Client: The target is a carbon-nitrogen hydrolase family protein from Zunongwangia, possibly one domain of it, and the binder is an antibody Fv. Residues are numbered sequentially along each chain, not by an antibody scheme.
Target sequence: MKIALAQLQSESGNIKANMAKHLDFITKAAKDKADFIVFPELSLTNYEPNLAKDLAFDENDGRLEIFKDYSAKYKIAIGLGLPLKMGNQIHIAMVIFKPKSNIQYYFKQYLHEDEVPFFSA
Starting design, heavy and light chains: VH: QVQLVESGPGLVQPSQSLSITCTVSGFSLSSSKIHWVRQSPGKGLEWLGVIYTGGFTMYNAAFISRLSITKDNSKSQVFFKMNSLQPNDTAVYYCDRLRDTDDDDDYWGQGTLVTVSA VL: DVLMTQSPLSLPVSLGDQASISCRSSQTFPPELQDNAIEWYLQKPGQSPKLLIYKLSNRYYGVPDRFSGSGSGTDFTLKISRVEAEDLGVYYCFQGLFPPLTFGGGTKLEIK

Co-folded model of the target and the binder:
Amino acid sequence: MKIALAQLQSESGNIKANMAKHLDFITKAAKDKADFIVFPELSLTNYEPNLAKDLAFDENDGRLEIFKDYSAKYKIAIGLGLPLKMGNQIHIAMVIFKPKSNIQYYFKQYLHEDEVPFFSA
Amino acid sequence: QVQLVESGPGLVQPSQSLSITCTVSGFSLSSSKIHWVRQSPGKGLEWLGVIYTGGFTMYNAAFISRLSITKDNSKSQVFFKMNSLQPNDTAVYYCDRLRDTDDDDDYWGQGTLVTVSA
Amino acid sequence: DVLMTQSPLSLPVSLGDQASISCRSSQTFPPELQDNAIEWYLQKPGQSPKLLIYKLSNRYYGVPDRFSGSGSGTDFTLKISRVEAEDLGVYYCFQGLFPPLTFGGGTKLEIK
């Protein structure tokens, strides 16, 4: 099992630009025959607690489709970070895409003090 | 039953912008991505870019500085815009539902000829 | 970019001949991904391209079994076991795995 750890620098709140960066890293990892690529916490948005409400993804957010497509196309698992809205709560989520699998979400359980006003555990 | 139809200006003056509308029927733009490809005598078939169901776009780097793809799902239309046309941009332009890993179907529009006057 | 180089550019045949069209990529595809990479199209005069072969060797809907695709590494081949008049036109190989997606330059299959 070969794991790639992406050293991606996110642009503050610029989801479109950050998605393009993720796709470039995933393509490079696939060329290097990686089985799994992992991105930093909140990699799609940068660390922006004050913007979390505006930047949050929904569970069925159509913007995630391309990562499911890339996981299947390149036969690679992808782990990336985003703020996820579930009802009235916003979580710091790790999202896992696997070939031929449903999207999996994992929530940060132990928040820093500066995260608590903006996120739920 | 699936159909893609390109509608463009035919003739464009040098340095002007090209706008082409792709109208689809027999499927929903919310369920399929749309590619753009052009065909010219000098360069053959060239992939230009794609718009995903959620609106994310990817462009061929050779065109990225002057190309914009958008869509309106409710009108079943995809909009192709390319700036700063030159005579070597003369080509037939296609919108396509290309086959990918999750979709066995492949459909091309009939294409629209765009001529850039010399 | 992955360049796709076809040969020959023109392939004159008699009806009933076997035809073989070569396509070479500028980069190797990872072996486990080659079946997601390579496709072949036929463009008849006045028409848009039509898919013939996908996933390296699978025939698209309605494609006769006289068409076959094969290859590995950087070398890919389309074969037509017995050429018929309806097979005439320009053949393109295509890689759909790594953006930008790229086509070969084409091979014109024509009567001698």
How does the starting design sit?

Consultant: In the model, it lies mostly across target helices. Heavy-chain K33 forms a salt bridge with target D69, while heavy-chain D100 and D102 put like charge near that same aspartate. Heavy-chain F56 sits among target M19, A20, L23 and I66, Y52 touches I66, and T53 bonds to E65. On the light chain, L33 lies against target Y74 and K75, L97 against K73 and Y74, and F98 against T27, K31 and Y74. Everything here is computed: a structure prediction model's interface score, not a laboratory assay, decides how each edit is labelled.

Client: Step 1 pairs heavy-chain Y52H with light-chain L33Q. Would that variant outcompete the incumbent for the target?

Consultant: No, it is predicted to lose by a wide margin, so the starting design stays. Y52 had touched target I66, and L33 had covered Y74 and K75. With both edits, the model finds no dependable placement. Glutamine is more polar than leucine, which probably suits the surface by Y74 less well, but the pair can't be separated.

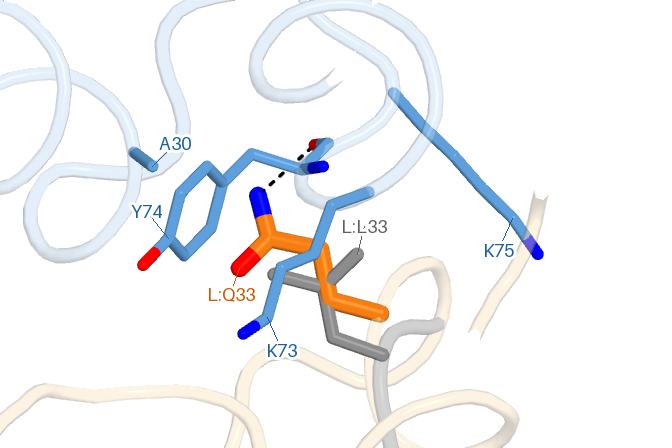
Light-chain L33Q near target A30, K73, Y74 and K75, with the old side chain gray, the new one orange and target residues blue. In every panel, a dashed line is a polar contact in that particular model; the text goes by what most predictions agree on, which may be fewer bonds.

Client: Step 2 makes three heavy-chain edits: T53G, F56Y and D102Y. Suppose it were built; would it beat the incumbent at binding the target?

Consultant: Most likely, yes; the prediction is plainly better, and all three edits carry forward. G53 keeps only a backbone hydrogen bond to target E65, losing the threonine's other contacts there. Y56 still reaches M19, L23 and I66, though not A20. Y102 now touches D69 and A72, where D102 had brought like charge near D69. Unedited Y52 gains contact with E65 and a hydrogen bond to D69, and G54 gains a backbone bond to E65. Removing a negative charge beside D69 probably helps, but the trio shares the credit.

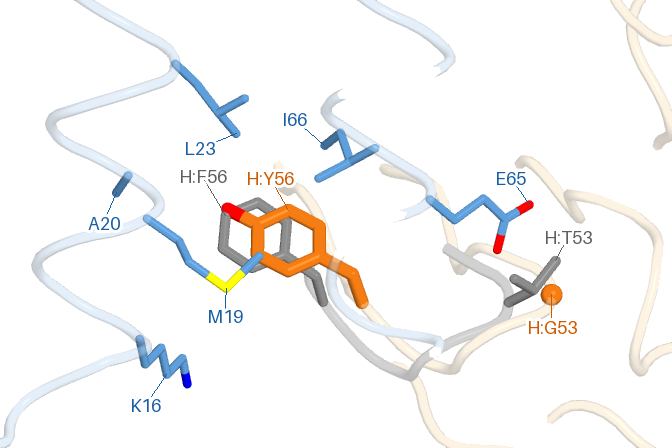
Heavy-chain T53G and F56Y near target K16, M19, A20, L23, E65 and I66.

Client: Step 3 combines heavy-chain G54E with light-chain P30G. True or false: it would outperform the incumbent in binding the target?

Consultant: False; it is predicted to fall far behind, and the step 2 design remains the incumbent. G54 had offered its backbone to target E65; E54 instead lies against G62 and R63. P30 had only slight contact with A30 and K31, and G30 has none that lasts. The whole pose moves, costing G53's backbone bond to E65 and two light-chain links, Q27 to K31 and D35 to K75. A long side chain probably crowds a spot where glycine had none.

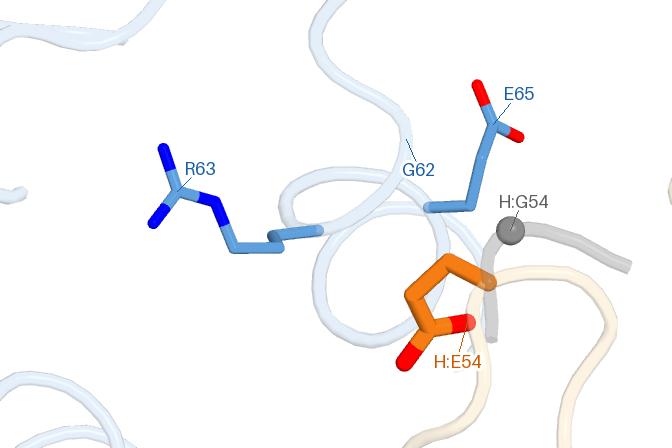
Heavy-chain G54E near target G62, R63 and E65.

Client: Step 4 brings heavy-chain Y52K and T101Y together with light-chain P99Y. Is it better, worse or the same as the incumbent for binding the target?

Consultant: Much worse, by prediction, so nothing carries forward. Y52 had lain against target E65, I66 and D69, with a hydrogen bond to D69. T101 had touched A72, and P99 had only grazed Y70 and Y74. The variant gets no trustworthy pose. Lysine's positive charge looks apt beside two acids, but it gives up tyrosine's aromatic ring, which may matter more against I66. The other two edits could also be to blame.

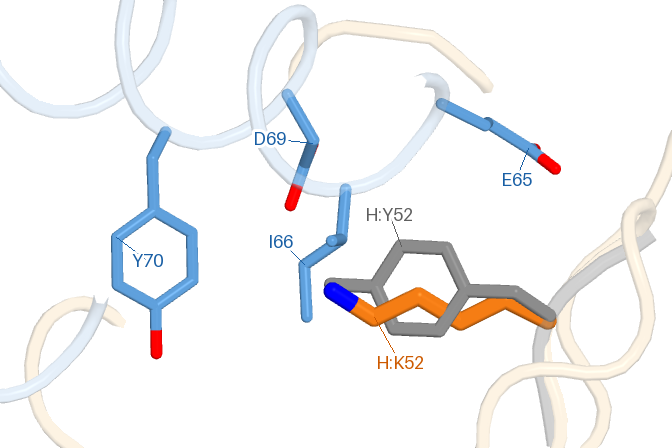
Heavy-chain Y52K, laid onto the earlier design's pose, near target E65, I66, D69 and Y70.

Client: Step 5 is heavy-chain G54Q with Y56F. Does it bind the target less well than the incumbent?

Consultant: Yes, far less well in the prediction, and the incumbent holds. Q54 swaps the backbone bond to target E65 for contact with G62. F56 keeps M19, L23 and I66 and regains A20, so that position loses no listed contact. Nearby, though, Y52 loses its contacts with E65 and D69, and G53 loses its backbone bond to E65. As with glutamate, the length of the side chain at 54 is a likely culprit, since glutamine carries no charge.

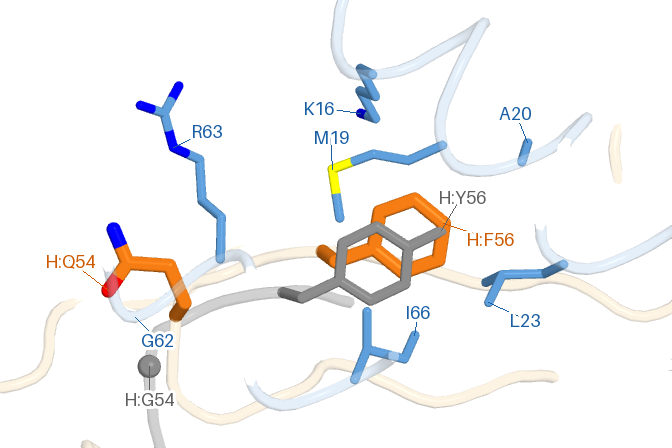
Heavy-chain G54Q and Y56F near target K16, M19, A20, L23, G62, R63 and I66.

Client: Step 6 takes heavy-chain Y102F with light-chain L33D and N36D. Does this variant still hold onto the target as well as before?

Consultant: No, it is expected to hold on far less well, and the incumbent is unchanged. Y102 had touched target D69 and A72, L33 had covered Y74 and K75, and N36 had bonded to the backbone of K73. None of these can be traced in the variant, whose placement is unreliable. Aspartate could attract K75, but it lacks leucine's greasy surface, a plausible loss beside Y74. The three edits remain tangled.

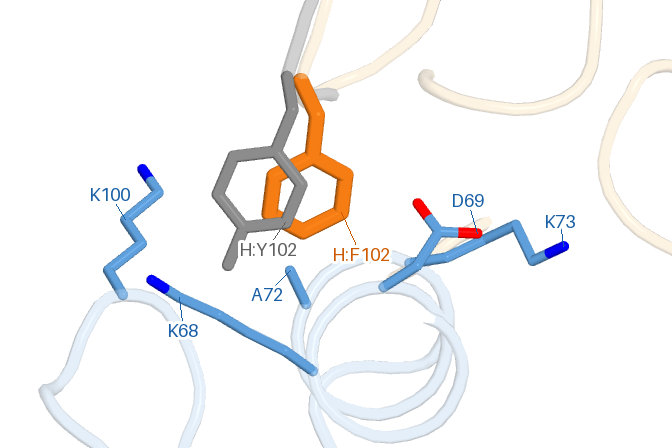
Heavy-chain Y102F, laid onto the earlier design's pose, near target K68, D69, A72, K73 and K100.

Client: Step 7 tries heavy-chain Y56F with light-chain L33F. Would it outcompete the incumbent for the target?

Consultant: No, it would plausibly lose, and the predicted gap is large; the incumbent stays. F56 touches the same target residues as Y56: M19, L23 and I66. F33 keeps Y74 but trades K75 for A30. Heavy-chain Y102 even gains a hydrogen bond to the backbone of K68. The bulkier phenylalanine may fit less well at light-chain 33, yet these contacts don't really account for so large a drop.

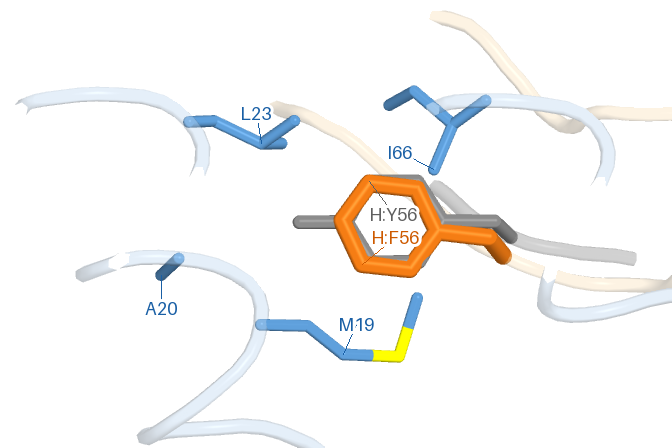
Heavy-chain Y56F near target M19, A20, L23 and I66.

Client: Step 8 joins heavy-chain M58L to light-chain F98W. If it were made, would it beat the incumbent at binding the target?

Consultant: Most likely, yes: it is predicted to be plainly better, and both edits carry forward. L58 only grazes target Y70, which M58 had covered more fully. W98 keeps F98's contacts with T27, K31 and Y74 and adds A30. Light-chain Q27 loses its hydrogen bond to K31. Tryptophan's larger aromatic surface is the likelier source of the gain, although neither edit is tested alone.

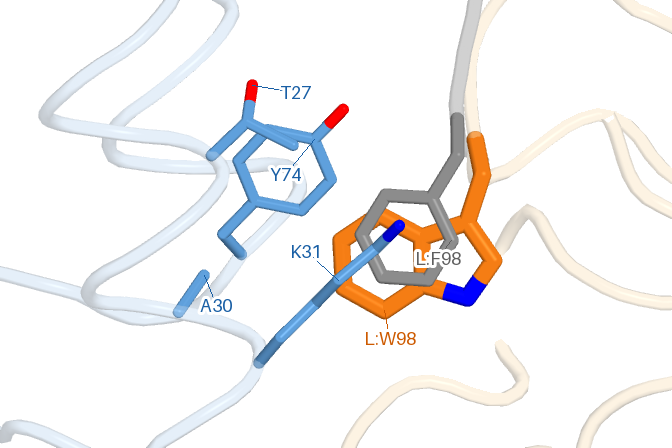
Light-chain F98W near target T27, A30, K31 and Y74.

Client: Step 9 has heavy-chain Y52H with light-chain L33V and G96E. True or false: it would outperform the incumbent in binding the target?

Consultant: False; it is predicted to underperform, plainly but not drastically, so the step 8 design remains the incumbent. H52 keeps I66, D69 and the hydrogen bond to D69, but loses target E65. V33 still covers Y74 and K75, and E96, like G96, only skims K73. Heavy-chain L58 gains contact with I66 and Y70, and D100 no longer sits close to D69. Histidine's smaller side chain may explain the lost E65 contact, and perhaps some of the deficit.

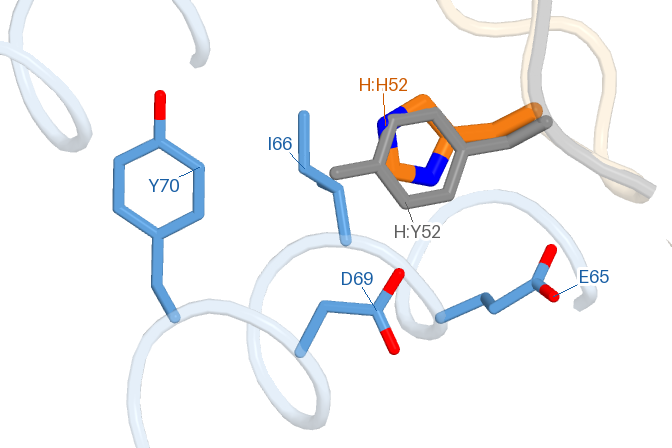
Heavy-chain Y52H near target E65, I66, D69 and Y70.

Client: Step 10 is heavy-chain Y52L with Y102F. Better, worse or the same as the incumbent for binding the target?

Consultant: Worse, and by a large predicted margin; neither edit is kept. Y52 had touched target E65, I66 and D69 and hydrogen-bonded to D69, while Y102 had touched K68, D69 and A72. The model gives the variant no pose worth reading. Leucine can't make a side-chain hydrogen bond to D69, a probable cost, but Y102F may contribute too.

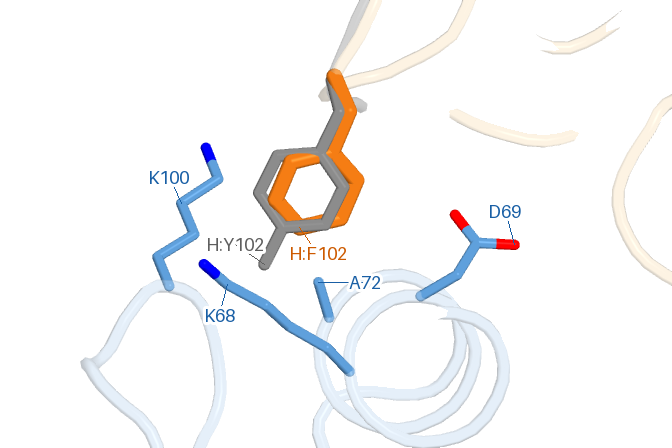
Heavy-chain Y102F, laid onto the earlier design's pose, near target K68, D69, A72 and K100.

Client: Step 11 sets heavy-chain K33R and T101P beside light-chain W98Y. Does it bind the target less well than the incumbent?

Consultant: Yes, much less well by prediction, and the incumbent stands. K33 had its salt bridge with target D69, T101 touched A72 and K100, and W98 covered T27, A30, K31 and Y74. The model can't place this variant reliably. Arginine keeps the positive charge, so the likelier trouble lies with proline's rigidity or tyrosine's smaller ring; the prediction doesn't say which.

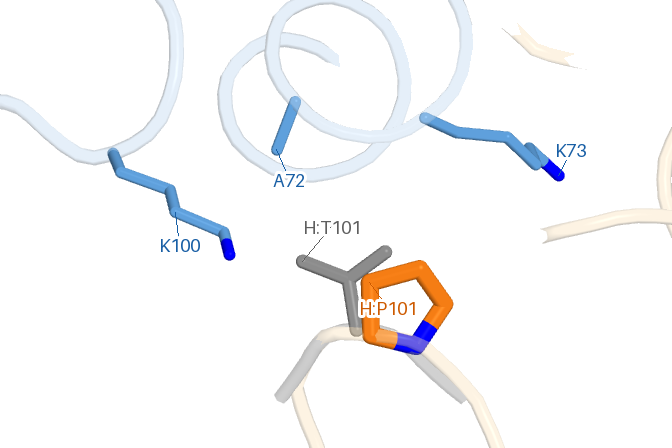
Heavy-chain T101P, laid onto the earlier design's pose, near target A72, K73 and K100.

Client: Step 12 changes heavy-chain Y52N and Y102R, plus light-chain N36G. Does it still hold onto the target as well as before?

Consultant: No, the model expects a far weaker hold, and the incumbent is retained. Both tyrosines had touched target D69, Y52 also reaching E65 and I66, and Y102 reaching K68 and A72. N36 had lain against K73. No reliable pose replaces them. Three side chains lose their original surface at once, including two aromatic rings, which probably leaves too little contact, but no single edit can be blamed.

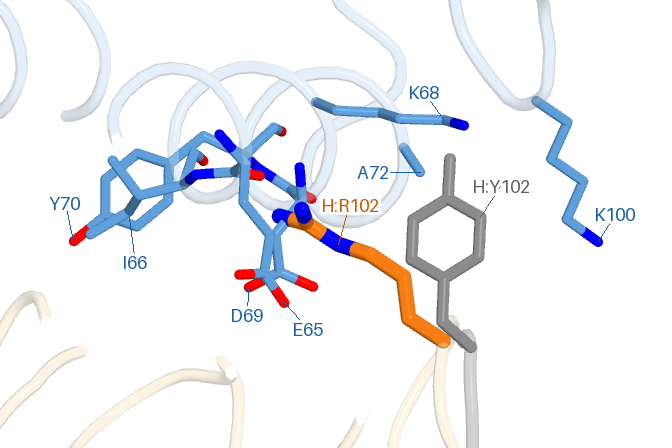
Heavy-chain Y102R, laid onto the earlier design's pose, near target E65, I66, K68, D69, Y70, A72 and K100.

Client: Step 13 combines heavy-chain K33R and Y102N with light-chain E32D. Would it outcompete the incumbent for the target?

Consultant: Plausibly not; the two are predicted to be about even, so the incumbent stays. R33 keeps the salt bridge with target D69 and adds contact there. N102 loses any steady hold on the target, and neighbouring T101 drops A72. D32 retains the backbone bond to K75. Arginine's positive charge suits D69, and may offset what the smaller asparagine gives up.

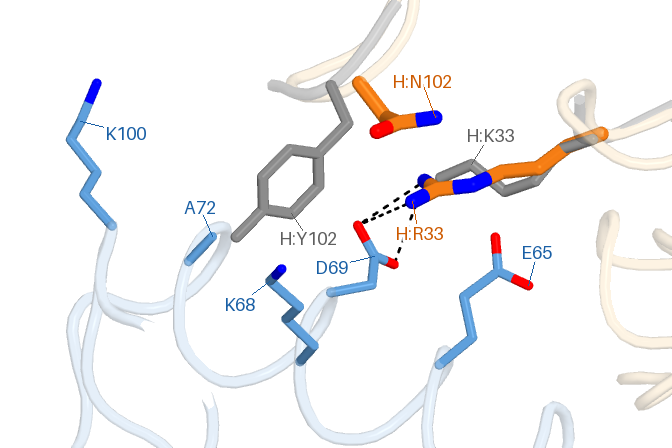
Heavy-chain K33R and Y102N near target E65, K68, D69, A72 and K100.

Client: Step 14 puts heavy-chain G53N and Y102W with light-chain L97E. Were it built, would it beat the incumbent at binding the target?

Consultant: Probably not; it is predicted to fall far short, and no edit is adopted. G53 had given target E65 a backbone bond, Y102 had touched K68, D69 and A72, and L97 had covered K73 and Y74 with a backbone bond to Y74. The variant's placement is too uncertain to read. Glutamate might attract K73, but it is a poor substitute for leucine's greasy contact with Y74, one possible reason among three edits.

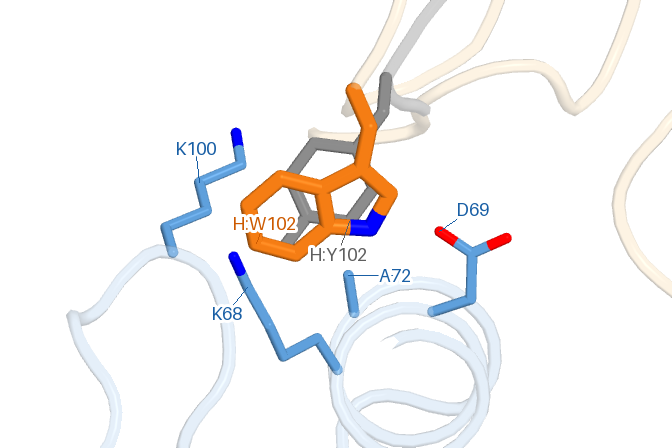
Heavy-chain Y102W near target K68, D69, A72 and K100.

Client: Which design is the overall best, then?

Consultant: The step 8 design, predicted to be far better than the start. It carries heavy-chain T53G, F56Y, M58L and D102Y, and light-chain F98W.
Final design, heavy and light chains: VH: QVQLVESGPGLVQPSQSLSITCTVSGFSLSSSKIHWVRQSPGKGLEWLGVIYGGGYTLYNAAFISRLSITKDNSKSQVFFKMNSLQPNDTAVYYCDRLRDTYDDDDYWGQGTLVTVSA VL: DVLMTQSPLSLPVSLGDQASISCRSSQTFPPELQDNAIEWYLQKPGQSPKLLIYKLSNRYYGVPDRFSGSGSGTDFTLKISRVEAEDLGVYYCFQGLWPPLTFGGGTKLEIK

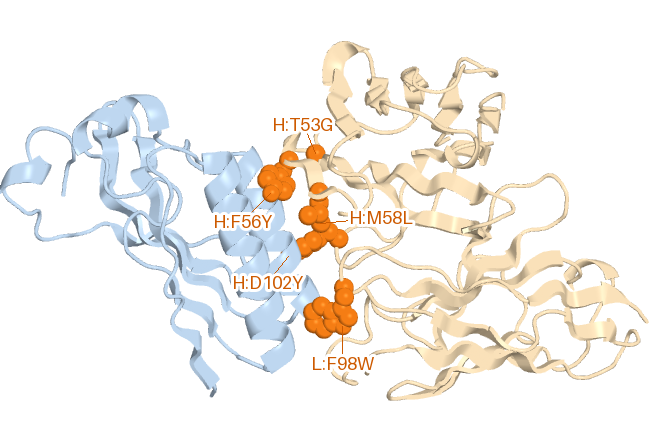
The whole final complex, target pale blue and binder pale orange, with side chains that differ from the start as orange spheres.

Client: What does this target want from a binder?

Consultant: Every step bundles edits, so these are leanings. Near target D69, the predictions favor a positive charge at heavy-chain 33, where arginine appears in a tie as well as a loss. They favor tyrosine at heavy-chain 52, since histidine, lysine, leucine and asparagine all sit in losing variants. Glycines at 53 and 54 offer their backbones to E65; glutamate and glutamine at 54 both coincide with large losses, so long side chains there look best avoided. Tyrosine at 56 is favored over phenylalanine, though contacts don't show why. Tyrosine at 102 does well, but the tie with asparagine means it may not be essential.

On the light chain, the predictions favor a greasy, mid-sized residue at 33 and leucine at 97, both against Y74, and a broad aromatic at 98 reaching T27, A30, K31 and Y74. Asparagine at 36, by K73, is best left alone, as both replacements sit in heavy losses. Avoid adding negative charge near D69: heavy-chain D100 still sits close to it, and no step edits that residue.